Side-chain replacements in a nanobody against an immunity protein 35 domain

The target is an immunity protein 35 domain-containing protein from Micromonosporaceae, possibly represented here by a single domain. Its modelled binding site spans helices, strands and loops, mixing hydrophobic side chains with acidic ones.

Target sequence: MTVDLAEARDRAADKLRELQDPATPLRLSDDPPDEYAWCWVFGFNTERWFRTGELTDGAVSGPVVVDKDGGAVWIAPSAPPLERWLNVHAAERGLGPVPVPEAGDPW

Starting nanobody (VHH) sequence: EVQLVESGGGLVQPGRSLTLSCAASGSSISTAVMGWYRQAPGKQRELVAAIRRTSTLYADSVKGRFTISRDNAKNSIYLQMNSLRPEDTALYYCARKRGSGSWFSYWGQGTQVTVSS

In silico complex, binder last:
């Protein structure tokens, strides 16, 4: 079952509600998500960060990813670049890789 | 198009100082979350410092030694690195968050810092 953007956003929001500490609510960014061939990528942060702009109020996390087929929702690790983690997930699920926008490790 | 260009890296002895610069173009940095990351051989890229307006955040390993700063008129951020150690050897990247997302999307090509006797 392929999910559209509206369903993907709802699933991402539900995932945040599941994971959040009630004392530290999380909210999806209002920015448009990034779209890949097989997923949507949603930004999020704490409600406090959106209110204050203070970096110490923010969550230390990568984005919420929603797979288009089946609608699985997962949190990507925060270590950049994101596309590395997308490609780990893609390999595990037999999906095609996404292009990495920067060169690999520079060493 | 946002572009980030780092400079100021080099080979220095332990205990010395360096200042890294990152010039941004294509968009103002005045309200953006900007940061410095580093990547040592065989390791993942790690956050060193971040800045948004006057708010700053540092990795524990660099607190008290490194200082991030911003010059809005030059559309640039800086990393003052004091009391350098061999463990600080890495390729240092300037980074910018895309909008209000939780991850950094714009990256420079990096500037090499090597701390060695």
């Amino acid at each position: 079952m392929t999910v559209d953007l509206a369903e993907a956003r709802d699933r991402a929001a539900d995932k945040l509600r599941e994971l959040q500490d009630p004392a530290t609510p999380l909210r999806l960014s209002d920015d448009p998500p990034d779209e890949y061939a097989w997923c949507w990528v949603f930004g999020f942060n704490t409600e406090r960060w959106f209110r204050t702009g203070e970096l110490t109020d923010g969550a230390v996390s990568g984005p919420v990813v929603v797979d288009k087929d089946g609608g699985a929702v997962w949190i990507a690790p925060s270590a950049p670049p994101l596309e590395r983690w997308l490609n780990v997930h893609a390999a595990e699920r037999g999906l095609g890789p996404v292009p990495v926008p920067e060169a690999g490790d520079p060493w | 198009e946002v572009q980030l260009v780092e400079s100021g890296g080099g080979l220095v002895q332990p205990g010395r100082s360096l200042t890294l610069s990152c010039a941004a173009s294509g968009s103002s940095i005045s309200t953006a979350v900007m940061g410095w990351y580093r990547q040592a051989p065989g390791k993942q890229r790690e956050l060193v410092a971040a800045i948004r307006r006057t708010s700053t955040l540092y990795a524990d390993s660099v607190k008290g030694r490194f200082t991030i700063s911003r010059d809005n008129a030059k559309n640039s951020i800086y990393l003052q690195m004091n009391s350098l150690r061999p463990e600080d050897t890495a390729l240092y990247y300037c980074a910018r968050k895309r909008g209000s997302g939780s991850w950094f999307s714009y990256w420079g090509q990096g500037t090499q810092v090597t701390v060695s006797s």

Numbering runs sequentially along each chain, without an antibody scheme. At the outset, the binder's CDR2 loop lies against target E54 and L55, CDR3 reaches target D31, D34, V41 and W49, and the framework rests on target P80. All structures and binding effects described here are computed, and none is measured.

Step 1. If the starting binder acquires L57N in CDR2, the complex is predicted to be less stable. The leucine rests against target L55. The variant cannot be placed reliably, but a polar amide is probably a poor partner for that hydrophobic side chain. L57 stays.

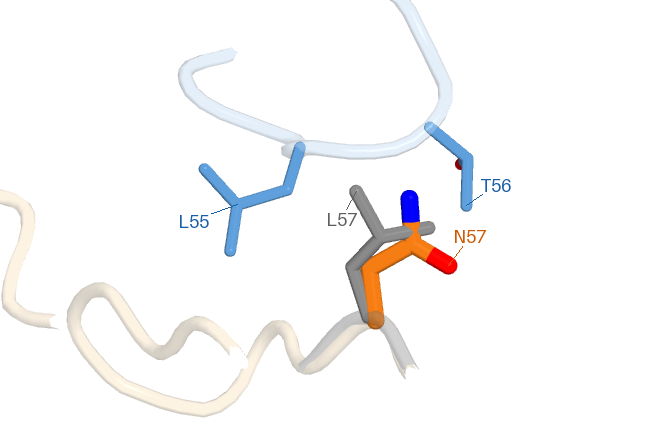
L57N near target L55 and T56, with the variant laid onto the earlier pose (old side chain gray, new one orange, target residues blue). Only one of the repeated predictions is pictured each time, with dashes for its possible hydrogen bonds; only those that persist from model to model count as bonds in the text.

Step 2. S100M in CDR3 appears beneficial to predicted binding. Serine hydrogen-bonds to target S29 and D31 and touches W49. Methionine gives up the side-chain bonds, keeps a backbone bond to D31, adds one to W49, and lies against both W49 and F50. Binder R52 shifts from target L55 to W49, binder V33 also meets W49, and binder Q39 reaches target W107. Covering the aromatic patch plausibly outweighs the lost polar contacts. This becomes the best design so far.

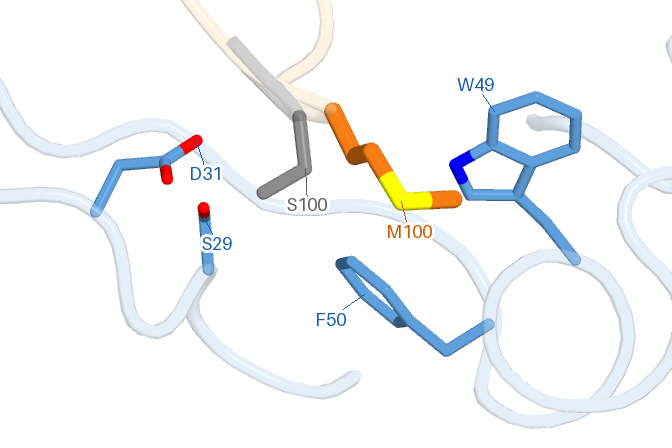
S100M beside target S29, D31, W49 and F50.

Step 3. After A50I in CDR2, the computed affinity is about the same. Isoleucine presses against target L55, which alanine only grazes. However, binder V33 loses L55 and binder Q39 loses target W107, so the changes may cancel. A50 is retained.

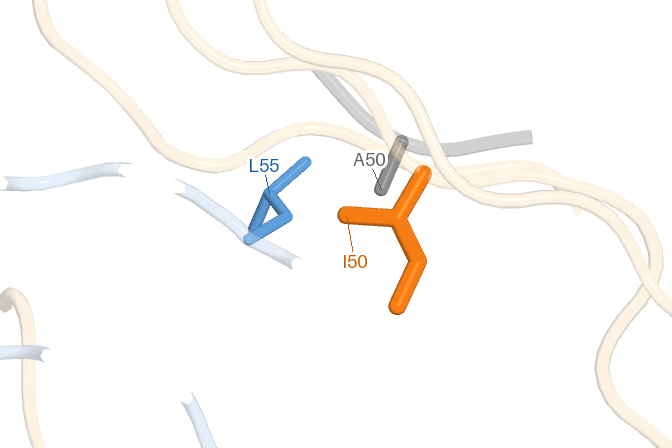
A50I next to target L55.

Step 4. Little effect on affinity is expected from S102N in CDR3. Serine only brushes target G43, whereas asparagine contacts F44 and hydrogen-bonds to the target backbone at F44, S61 and G62. The new bonds may merely repay the cost of stripping water from these polar groups. The replacement is not kept.

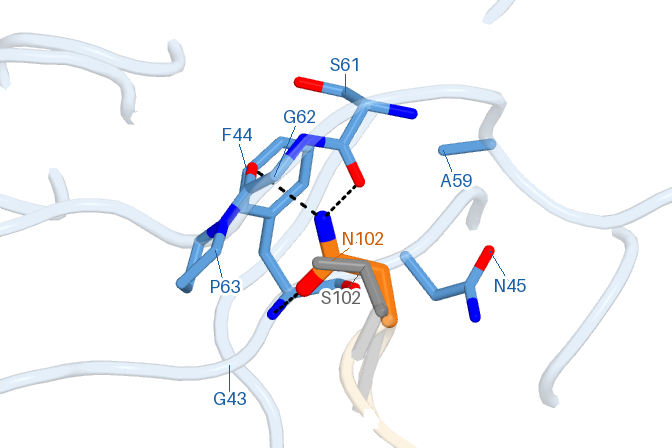
S102N among target G43, F44, S61 and G62.

Step 5. Together, R52Y in CDR2 and M100L in CDR3 are predicted to strengthen binding. Arginine touches only target W49, while tyrosine spans W49, G53 and L55. Leucine preserves methionine's backbone bonds and W49 contact but loses target F50. Elsewhere, binder R98 settles against target D34 and binder V33 leaves target L55. The tyrosine ring seems well suited to its largely nonpolar patch, though neither replacement can be credited alone. Both enter the best design so far.

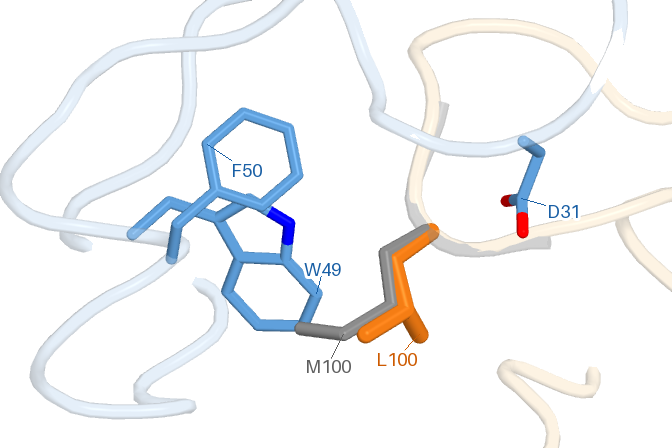
M100L with target D31, W49 and F50.

Step 6. Assuming the binder acquires S55F in CDR2, the modelled complex will be far less stable. Serine fits against target E54 and L55, hydrogen-bonding to E54 and the L55 backbone. The variant has no dependable pose, but phenylalanine cannot form those side-chain bonds and is probably too bulky. S55 stays.

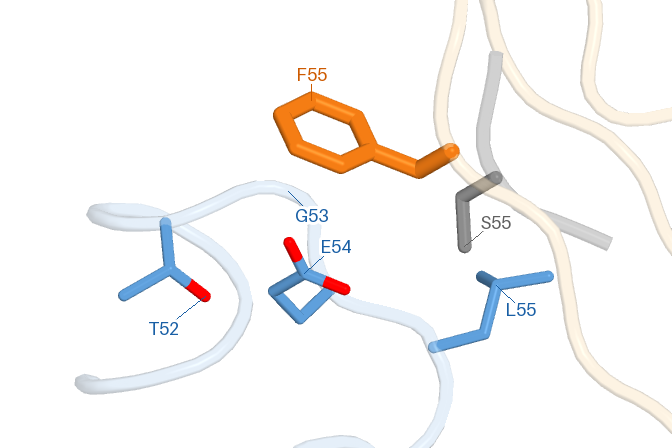
S55F near target T52, G53, E54 and L55.

Step 7. Y52Q appears strongly detrimental to predicted binding. Glutamine removes the ring that covers target W49, G53 and L55. Its own contacts are uncertain because the binder cannot be positioned with confidence, but a flexible polar chain likely substitutes poorly for a broad, flat surface. Y52 remains.

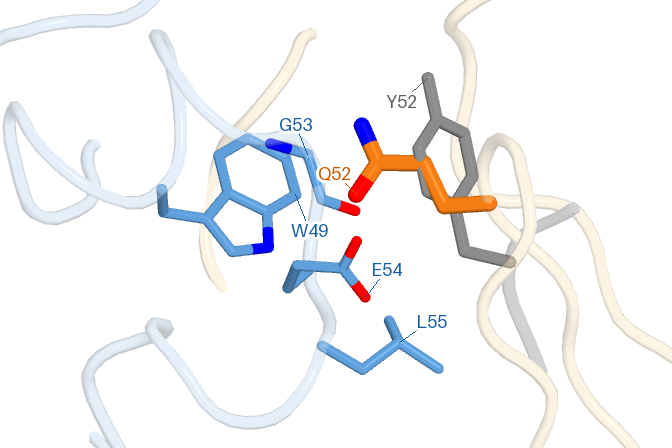
Y52Q beside target W49, G53, E54 and L55.

Step 8. After W103E in CDR3, the predicted affinity is lower. Tryptophan nestles among target D34, V41, G43, P63 and L82, of which glutamate retains only P63. Lost hydrophobic contact is the likely cause, perhaps compounded by a negative charge near D34. W103 is kept.

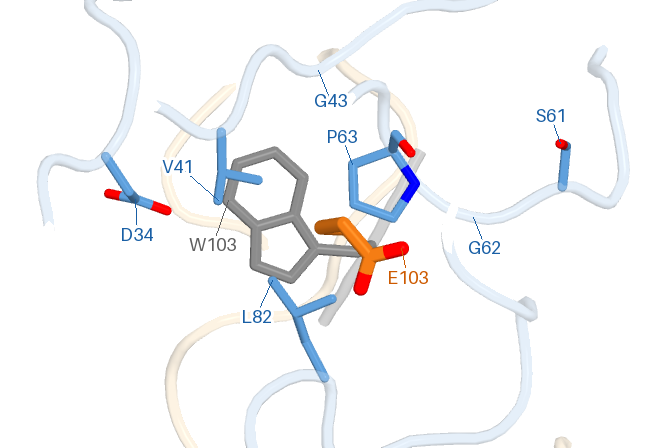
W103E among target D34, V41, G43, P63 and L82.

Step 9. The expected effect of G99Y in CDR3 on affinity is highly detrimental. Glycine scarcely meets target D31. Tyrosine adds contact with D31 and P32, but neighbouring binder L100 loses its backbone bond to target W49. This suggests that making room for the ring distorts the loop, and the variant is dropped.

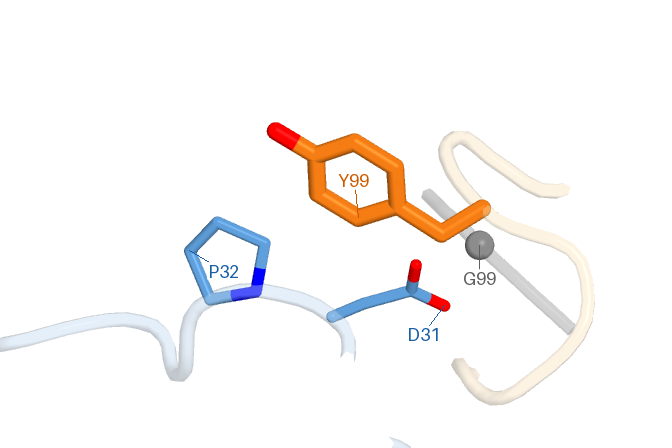
G99Y next to target D31 and P32.

Step 10. G99I is predicted to weaken binding greatly. A branched side chain replaces glycine at the edge of target D31, and no trustworthy pose emerges. Taken with the tyrosine result, this suggests that the loop needs glycine's small size or its unusual backbone angles. G99 stays.

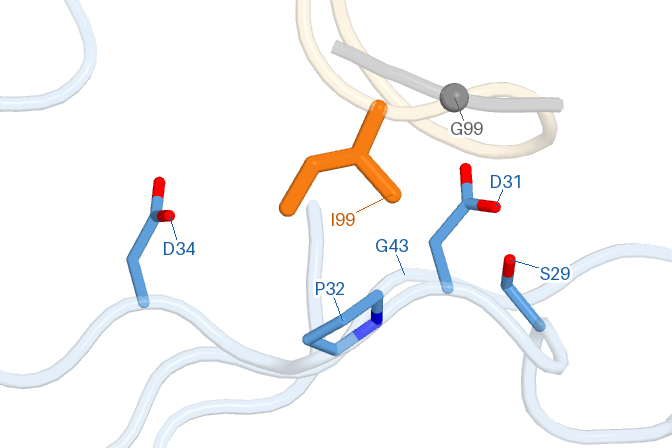
G99I near target S29, D31, P32, D34 and G43.

Step 11. Should the binder acquire Y52I, the complex is expected to be less stable. Isoleucine still meets target W49 and L55 but misses G53. Binder L57 gains target T56, while binder L100 no longer rests against W49. Hydrophobicity alone seems insufficient without the ring's reach, so the best design so far keeps Y52.

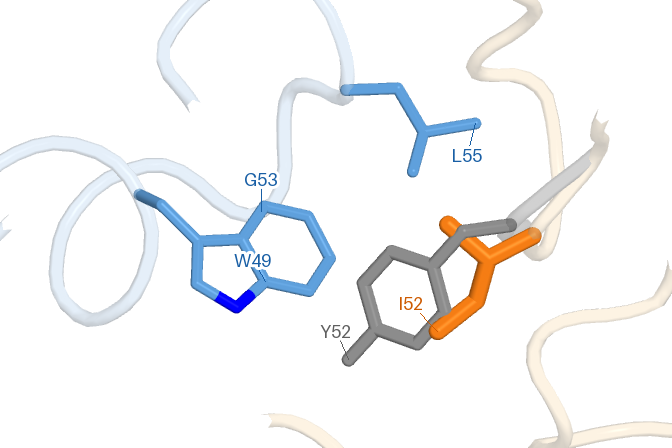
Y52I with target W49, G53 and L55.

Step 12. L100G appears very harmful to modelled binding. Leucine's contact with target W49 and its backbone bonds to D31 and W49 give way to glancing touches. Binder V33 regains target L55, and binder W103 trades target D34 for F42. A sizeable side chain may help hold this stretch of backbone in its bonding position. L100 remains.

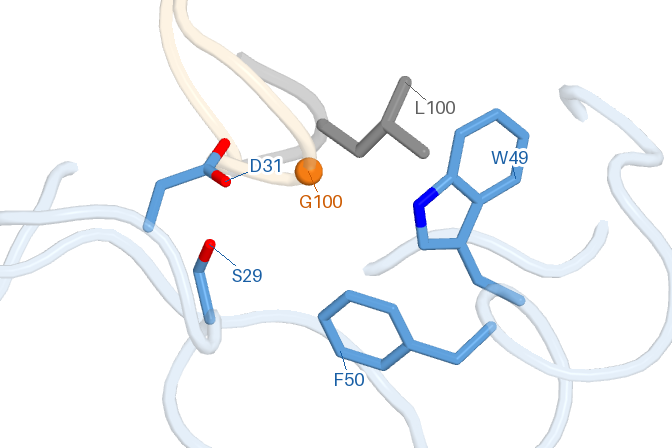
L100G beside target S29, D31, W49 and F50.

Step 13. After Y52R in CDR2 and G101T in CDR3, the computed affinity is lower. Arginine retains only target L55 from the tyrosine's patch. Glycine lies loosely by target S29, G43, F44 and N45, whereas threonine skims D31, and binder L100 loses its backbone bond to target W49. Either the missing ring or a displaced CDR3 could be responsible. Neither replacement is kept.

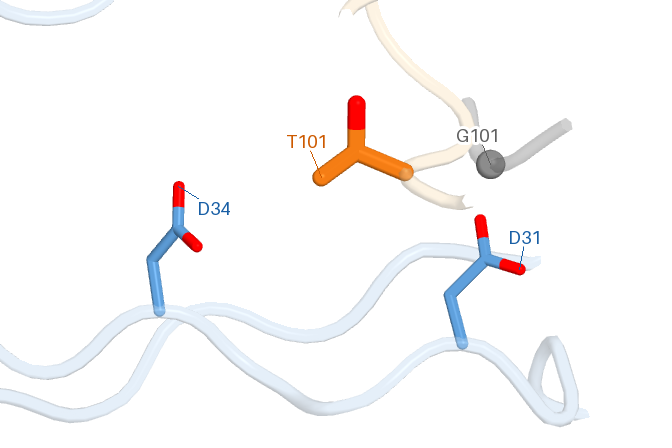
G101T near target D31 and D34, with the old binder laid onto the new pose.

Step 14. The predicted effect of S102G on affinity is beneficial. Like serine, glycine hardly contacts target G43, so local contacts do not explain the gain. Farther away, binder Q44 meets target A79 and binder Y93 hydrogen-bonds to the target G104 backbone, although binder L100 stops leaning on target W49. A more pliable CDR3 may let the framework settle better. This becomes the best design so far.

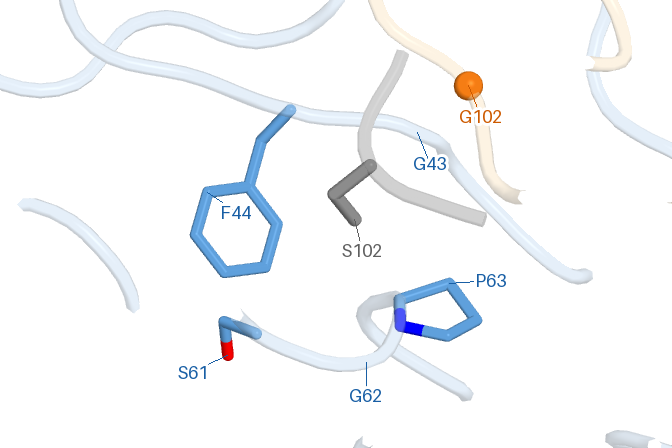
S102G among target G43, F44, S61, G62 and P63.

Step 15. R98V in CDR3 is predicted to weaken binding sharply. Arginine lies along target D34, forms a salt bridge with it and hydrogen-bonds to the P32 backbone. Valine makes no lasting contact, and the framework loses its Q39 contact with target P106 and its Y93 bond to target G104. Both length and positive charge probably matter. R98 stays.

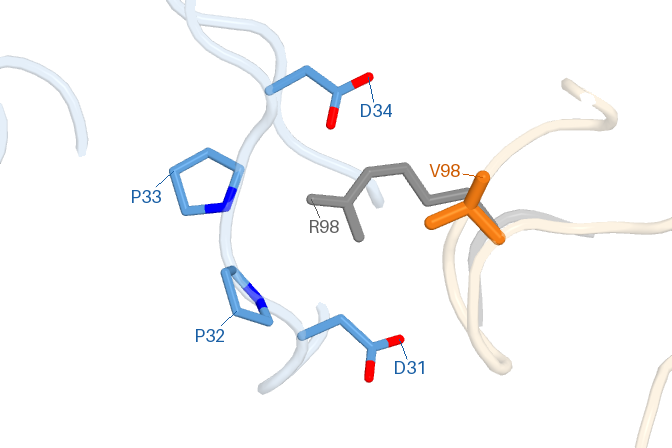
R98V beside target D31, P32, P33 and D34.

Step 16. Assuming the binder acquires G101A, the modelled complex will be less stable. In the best design so far, this glycine forms a main-chain hydrogen bond with the backbone of target F44. Alanine touches F44 and F50 but loses the bond, suggesting that even a methyl group obstructs the close approach. G101 is retained.

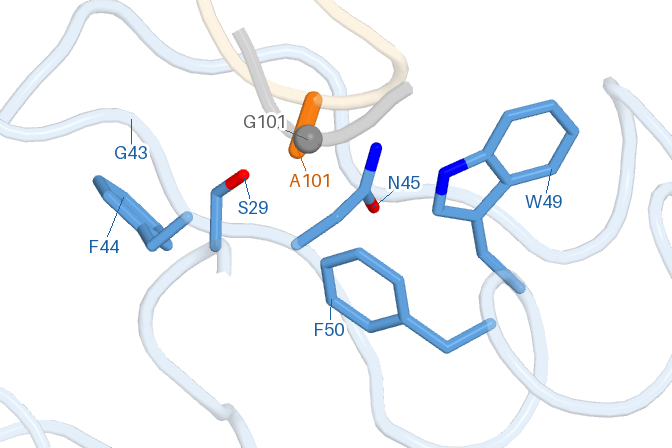
G101A near target G43, F44, N45 and F50.

Step 17. W103Y appears detrimental to predicted binding. Tyrosine preserves contact with target V41, G43, P63 and L82, and hydrogen-bonds to D34 where tryptophan rests against it. However, binder G101 loses its bond to target F44. The larger indole probably fills the site and supports the loop better. W103 remains.

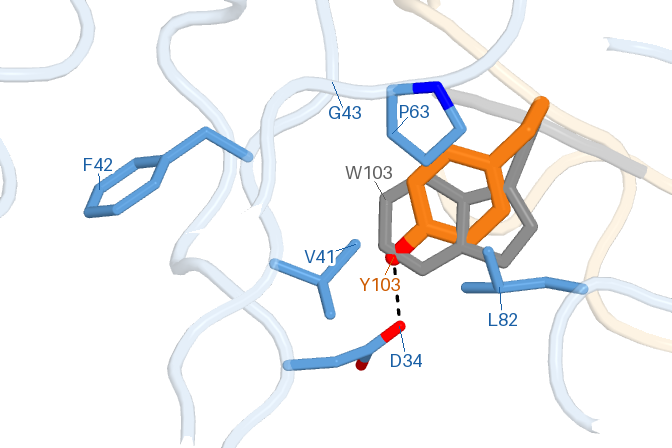
W103Y among target D34, V41, G43, P63 and L82.

The best design overall comes from step 14 and differs from the start by R52Y, S100L and S102G. It is predicted to bind far better than the start, with moderate confidence in the modelled interface.

Final sequence: EVQLVESGGGLVQPGRSLTLSCAASGSSISTAVMGWYRQAPGKQRELVAAIYRTSTLYADSVKGRFTISRDNAKNSIYLQMNSLRPEDTALYYCARKRGLGGWFSYWGQGTQVTVSS

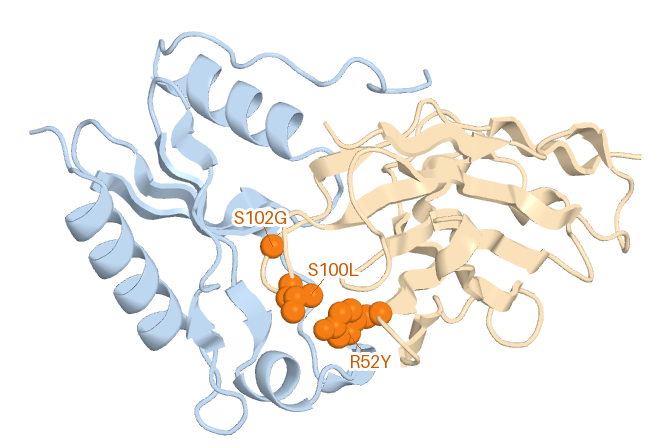
The final complex, with the target pale blue, the binder pale orange and the side chains that differ from the start as orange spheres.

Against this target, the predictions favor a CDR2 with a broad aromatic ring, Y52, across target W49, G53 and L55. Beside it, they favor the small hydrogen-bonding S55 at target E54 and the hydrophobic L57 on target L55. In CDR3, they favor the long, positive R98 at target D34, a sizeable nonpolar residue at 100, and W103 against target V41, P63 and L82. Glycines at binder positions 99, 101 and 102 seem to let the loop bring its backbone close to the target. Framework Y37, R45 and W107 cover target P80, though no step tests them. The predictions argue against bulk at binder positions 55 and 99, even a methyl at 101, polar amides at 52 and 57, and smaller side chains at 98, 100 and 103. They also disfavor added contact that comes at the price of a CDR3 backbone hydrogen bond.